Mutating a minibinder against a GFA family protein

The target is a GFA family protein from Burkholderiaceae.

Target sequence: MVDGRPFNSTVCHCSDCRRAAAAPLVACFSVKSENFHLTRGTPRTFASSAWGTRSFCSECGTQLTFVHAELPGEVDVTTCSLDMPESIPPTDHVHTASRLPWMHLADALPKHSGRRPPV

Starting minibinder: GSSSSRPAIFVVMVDKEDDRAEILLPRGMDRAEKEYIRRIAASYLEKGYTVELVFLDPEGRKRTVTAAPDELEKVRRVLRSLN

The two are predicted to dock like this:
Amino acid sequence: MVDGRPFNSTVCHCSDCRRAAAAPLVACFSVKSENFHLTRGTPRTFASSAWGTRSFCSECGTQLTFVHAELPGEVDVTTCSLDMPESIPPTDHVHTASRLPWMHLADALPKHSGRRPPV
Amino acid sequence: GSSSSRPAIFVVMVDKEDDRAEILLPRGMDRAEKEYIRRIAASYLEKGYTVELVFLDPEGRKRTVTAAPDELEKVRRVLRSLN
Repeated sequence: MVDGRPFNSTVCHCSDCRRAAAAPLVACFSVKSENFHLTRGTPRTFASSAWGTRSFCSECGTQLTFVHAELPGEVDVTTCSLDMPESIPPTDHVHTASRLPWMHLADALPKHSGRRPPV
Repeated sequence: GSSSSRPAIFVVMVDKEDDRAEILLPRGMDRAEKEYIRRIAASYLEKGYTVELVFLDPEGRKRTVTAAPDELEKVRRVLRSLN
């Protein structure tokens, strides 16, 4: 277990992520909640599913976080909400069973039809 | 451009095995945000961590500055250099 580092950096194809971001895919990563800092902005939260709560900036609309109900000590962060998203590249794709069929990606990253298996 | 309503997000990436904390700085920080980040960096330096600040310089180039535990002034200098 790598303490404090971002983990599970991925491209998510699930329909919940797609709807929340109004986008065909969403890059995101996980950190321990103590390592995520919002220093400016007005976050609003909503229950996006039975499994979790999302936050977004009410001033600009940027999607910020997802917290899974069973994992309250972790937070998933949208990679592109950071000013330097290239610093946290994805390591795989998840939920590719829900990939939109007109999305064609040329990368060689591992693809998981659903959730990534536990490590 | 600067926007006071745009979120400023940063993450701290901590490696306890190497006593290293990496902080990805947001753009467009005001004085209060710089002070908040300085306090977090200082807390890690006081614990003996090396702190790496990763940021975009005024020309948009990615830069990394590494501060050893006794180099808090280096952190202050970086934060002063950013608008």

All structures and binding effects described here are computed predictions, not experimental measurements.

The first candidate carries R27M. The binder's Arg27, in a loop, lies against target Asp83 and hydrogen-bonds to it through the backbone. The mutation is predicted to be neutral. Met27 keeps both interactions and adds a backbone bond to target Arg40, suggesting that the positive charge contributes little. The starting design remains the current lead.

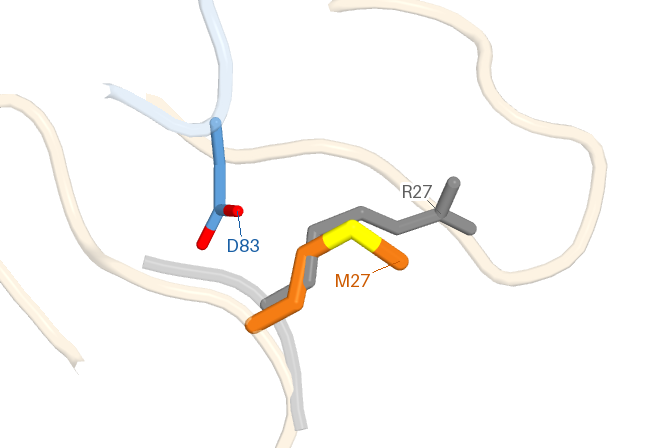
R27M beside target Asp83, with the old side chain in gray, the new one in orange and the target in blue. The close-ups each come from a single predicted structure, whose polar contacts are dashed; the text follows the consensus of the predictions, so the two can differ.

P7L replaces a proline just before the binder's first strand, which touches target Cys57, Cys60 and Leu64. This candidate is predicted to bind more tightly and becomes the current lead. Leu7 contacts Cys57, Thr62 and Leu64 and makes a backbone hydrogen bond to Arg40, while binder Arg6 trades its bond to Arg40 for one with target Gly41. Removing proline frees a backbone NH and relaxes the chain, which probably helps this segment settle against the target.

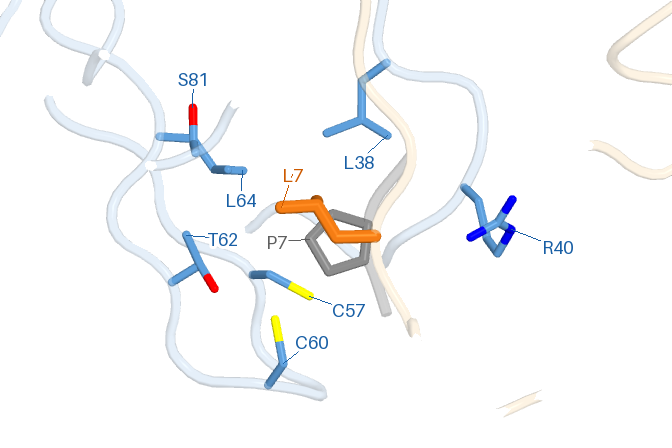
P7L among target Leu38, Arg40, Cys57, Cys60, Thr62, Leu64 and Ser81.

Farther along the first strand, M13S shortens a side chain that rests on target Pro6. The calculation strongly favors the change, and it is carried forward. Ser13 still touches Pro6, and neighboring Val14 gains a backbone hydrogen bond with target Arg5. The smaller residue may let the two backbones approach more closely.

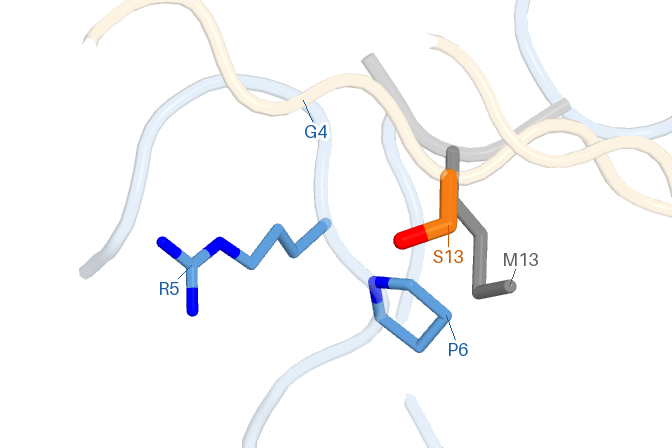
M13S with target Gly4, Arg5 and Pro6.

S5N alters the binder's N-terminal loop, where Ser5 only grazes target Arg40 in the current lead. Predicted affinity is essentially unchanged, and Ser5 stays. Asn5 makes a backbone hydrogen bond to Arg40, but the contact between binder Lys16 and target Asp3 is lost, as is the hydrogen bond from binder Glu33 to target Thr39.

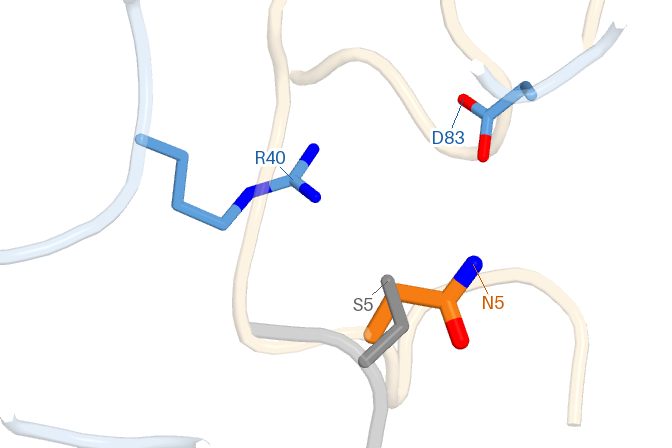
S5N near target Arg40 and Asp83.

The next candidate is A8G+V54S. Ala8, in the first strand, pairs through its backbone with target Thr39 and Arg40 and leans on Arg40; Val54, in the third strand, contacts target Met84. The pair is predicted to be beneficial and joins the current lead. Gly8 keeps the backbone bonds, Ser54 scarcely reaches Met84, and binder Phe10 and Val12 pick up contacts with target Thr39 and Asn35, respectively. The first strand may sit more snugly, but neither mutation is tested alone, so the credit cannot be divided.

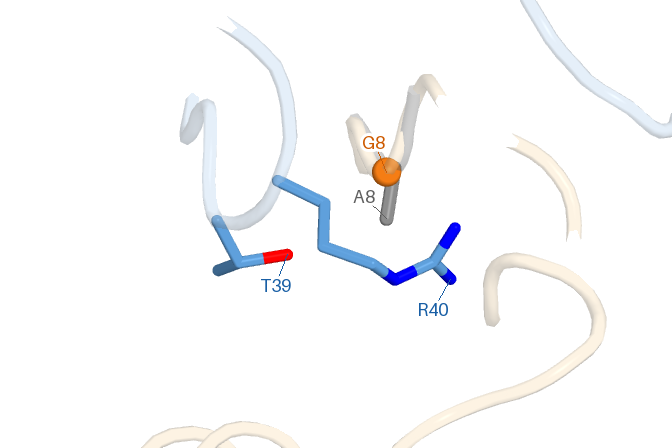
A8G, from the double mutant, beside target Thr39 and Arg40.

V11E places a carboxylate in the middle of the first strand, where Val11 meets target Phe29 and Leu82. It is computed to be highly unfavorable and is discarded. The calculation finds no reliable bound arrangement, so new contacts cannot be described. A likely cause is the cost of stripping water from a charge and burying it among hydrophobic side chains.

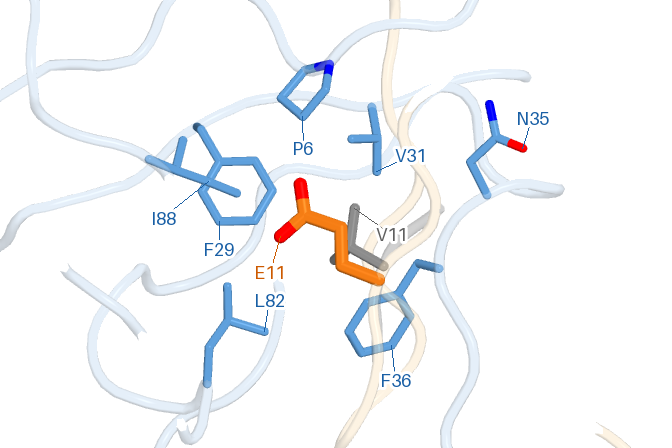
V11E, superimposed on the earlier design's pose, with target Pro6, Phe29, Val31, Asn35, Phe36, Leu82 and Ile88.

S5N is now tried in the updated lead, where the Ser5 backbone hydrogen-bonds to target Arg40. The predicted effect is neutral, leaving the lead as it is. Asn5 keeps that bond and adds a side-chain bond to Arg40, which may be worth little in a loop where water competes for the same groups.

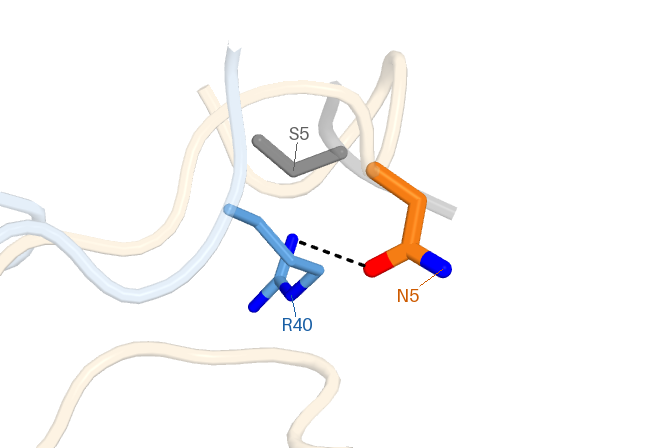
S5N beside target Arg40.

F10H changes a first-strand residue whose backbone pairs with target His37 and whose ring lies against His37 and Thr39. The candidate is predicted to bind more weakly and is set aside. His10 preserves these interactions and even adds a hydrogen bond to Thr39, so the contacts do not explain the loss.

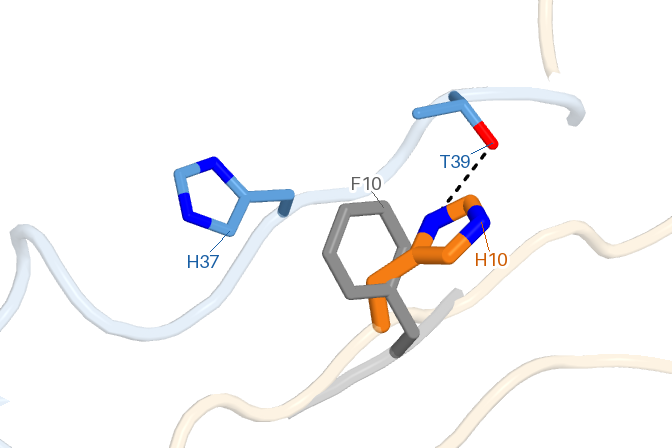
F10H with target His37 and Thr39.

F10D replaces the same phenyl ring, lying over target His37 and Thr39, with a short acidic group. Predicted affinity is lower, and Phe10 is retained. Asp10 keeps the backbone pairing and forms a side-chain hydrogen bond to His37, but no longer reaches Thr39. The new bond may not repay the cost of partly desolvating a charge.

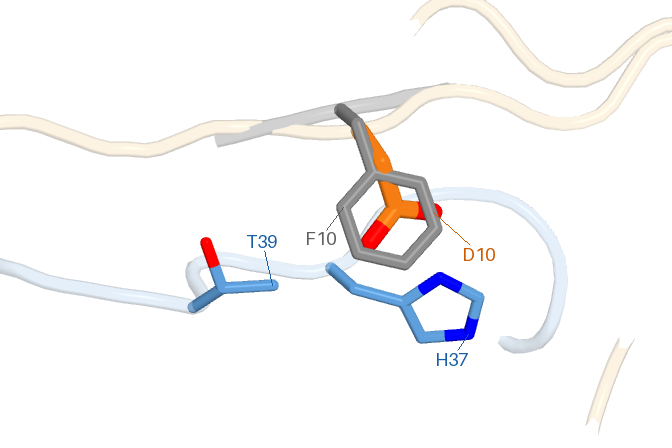
F10D with target His37 and Thr39.

L7F enlarges the binder side chain that contacts target Cys57, Thr62 and Leu64. The calculation neither favors nor disfavors it, so Leu7 stays. Phe7 reaches Cys60 as well, and binder Arg6 gains a salt bridge with target Glu59 while losing its backbone bond to Gly41. The site appears to accommodate a ring, with gains and losses roughly canceling.

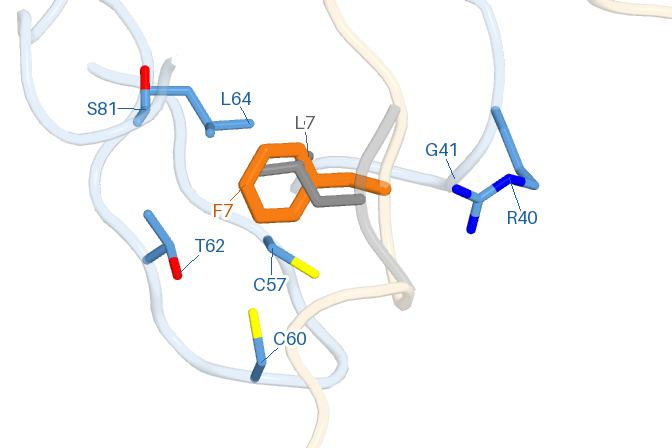
L7F among target Arg40, Gly41, Cys57, Cys60, Thr62, Leu64 and Ser81.

P26L falls in the loop after the binder's second strand, where Pro26 makes only glancing contact with target Arg40 and Asp83. The mutation is predicted to be strongly deleterious and is dropped. Leu26 is similarly peripheral, brushing those residues and Thr39, but binder Arg27 loses its close contact with Asp83, and binder Lys62 its contact with Met84. Proline may hold the loop in a useful shape, although these modest shifts do not establish the cause.

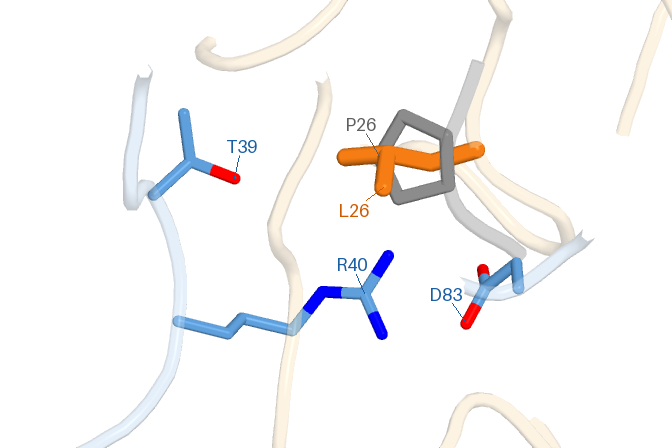
P26L near target Thr39, Arg40 and Asp83.

In S5N+D19E, one mutation replaces Ser5, with its backbone bond to target Arg40, and the other lengthens Asp19, a second-strand residue with no persistent target contact. Predicted binding is about the same, and neither is adopted. Asn5 retains the backbone bond, while Glu19 keeps the negative charge and likewise makes no lasting contact.

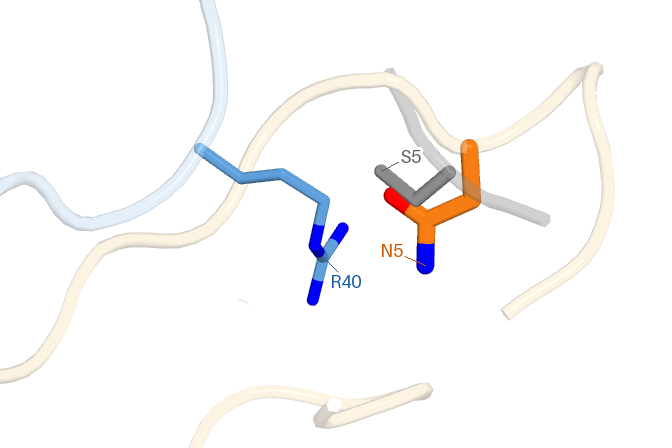
S5N, from the double mutant, beside target Arg40.

L25W introduces a bulky indole at a binder loop position where leucine only skims target Met84. This candidate is strongly disfavored by the calculation and is not kept. Trp25 also just skims Met84, and the other contacts are unchanged, so they offer no explanation. The large ring may instead disturb the binder's own fold.

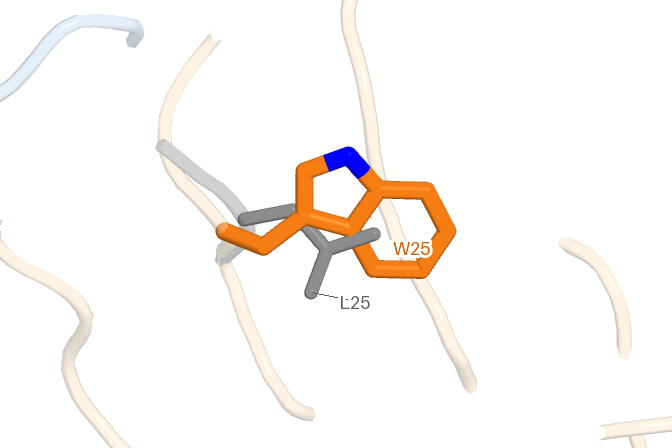
L25W, with no target residue close enough to be drawn.

F10N puts a small, uncharged amide in place of the ring that covers target His37 and Thr39. It is predicted to be neutral, and the lead keeps Phe10. Asn10 maintains the strand pairing and exchanges ring contacts for hydrogen bonds to Thr39 and the His37 backbone. An aromatic ring therefore seems dispensable if suitable polar interactions replace it, although histidine and aspartate show that adding a hydrogen bond is not enough.

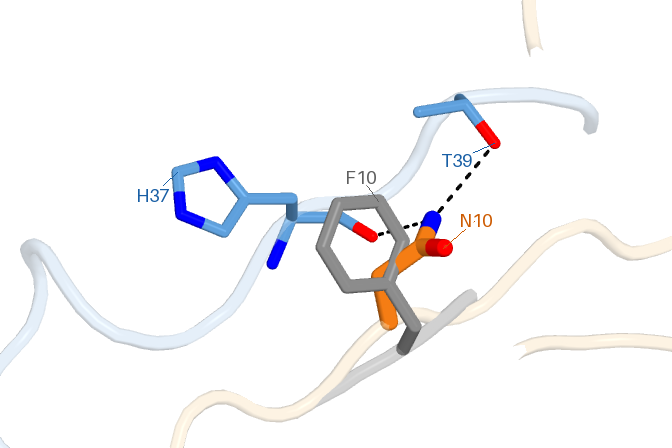
F10N with target His37 and Thr39.

L7Y offers a phenol to target Cys57, Thr62 and Leu64, the residues that leucine touches. Predicted affinity is little changed, and Leu7 again remains. Tyr7 adds contact with Cys60 and a hydrogen bond to the Ser81 backbone, but the flanking backbone bond between binder Arg6 and target Gly41 disappears. As with phenylalanine, extra reach seems to be offset by losses elsewhere.

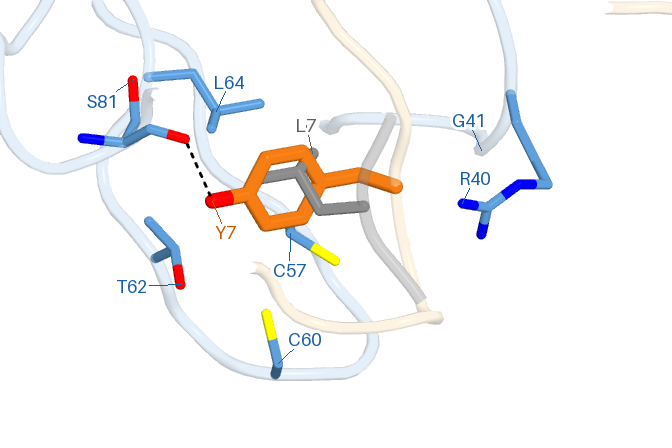
L7Y among target Arg40, Gly41, Cys57, Cys60, Thr62, Leu64 and Ser81.

L24I moves a branch point in a second-strand side chain that contacts target Met84, Ser87 and Ile88. The computed effect is neutral, so the lead is unchanged. Ile24 touches the same residues, suggesting that either aliphatic shape suits this largely nonpolar surface.

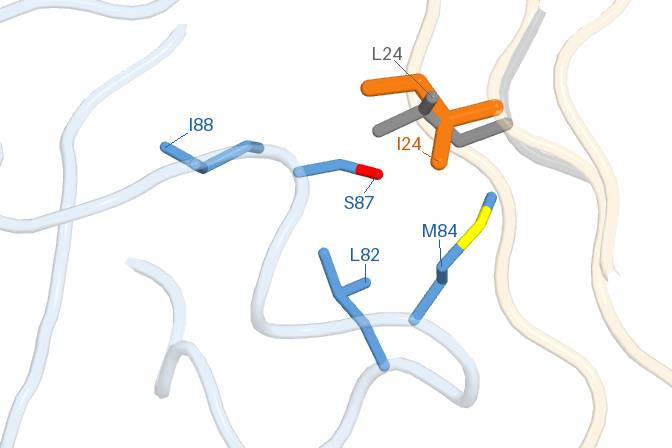
L24I with target Leu82, Met84, Ser87 and Ile88.

The best design overall carries P7L+A8G+M13S+V54S and is predicted to bind much more tightly than the starting minibinder, with a confidently modelled interface.

Final minibinder: GSSSSRLGIFVVSVDKEDDRAEILLPRGMDRAEKEYIRRIAASYLEKGYTVELSFLDPEGRKRTVTAAPDELEKVRRVLRSLN

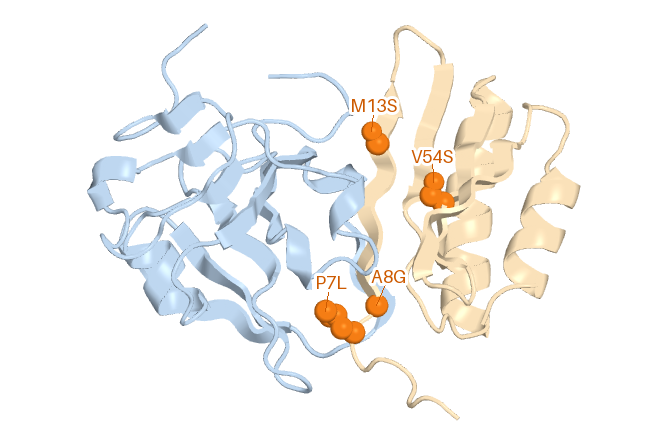
The final complex, with the target in pale blue, the binder in pale orange and the side chains that differ from the start as orange spheres.

The predictions favor a binder whose first strand pairs through its backbone with target Asn35, His37, Thr39 and Arg40, and continues along Gly4 and Arg5. Hydrophobic Ile9 and Val11 face target Phe29, Phe36, Leu38 and Leu82. Position 7 does better with leucine than proline and accepts aromatic rings without further gain. Position 13 prefers small serine to methionine, Gly8 is favored together with Ser54, and position 10 takes phenylalanine or asparagine.

Around this strand, the modelled interface uses leucine or isoleucine at position 24 against target Met84 and Ile88, along with salt bridges, untested by mutation, from binder Asp15, Lys16 and Glu33 to target Arg5, Asp3 and Arg40, respectively. The calculations argue against burying an acid at position 11, placing histidine or aspartate at 10, and introducing tryptophan at 25 or leucine at 26, even though those two loop positions hardly meet the target.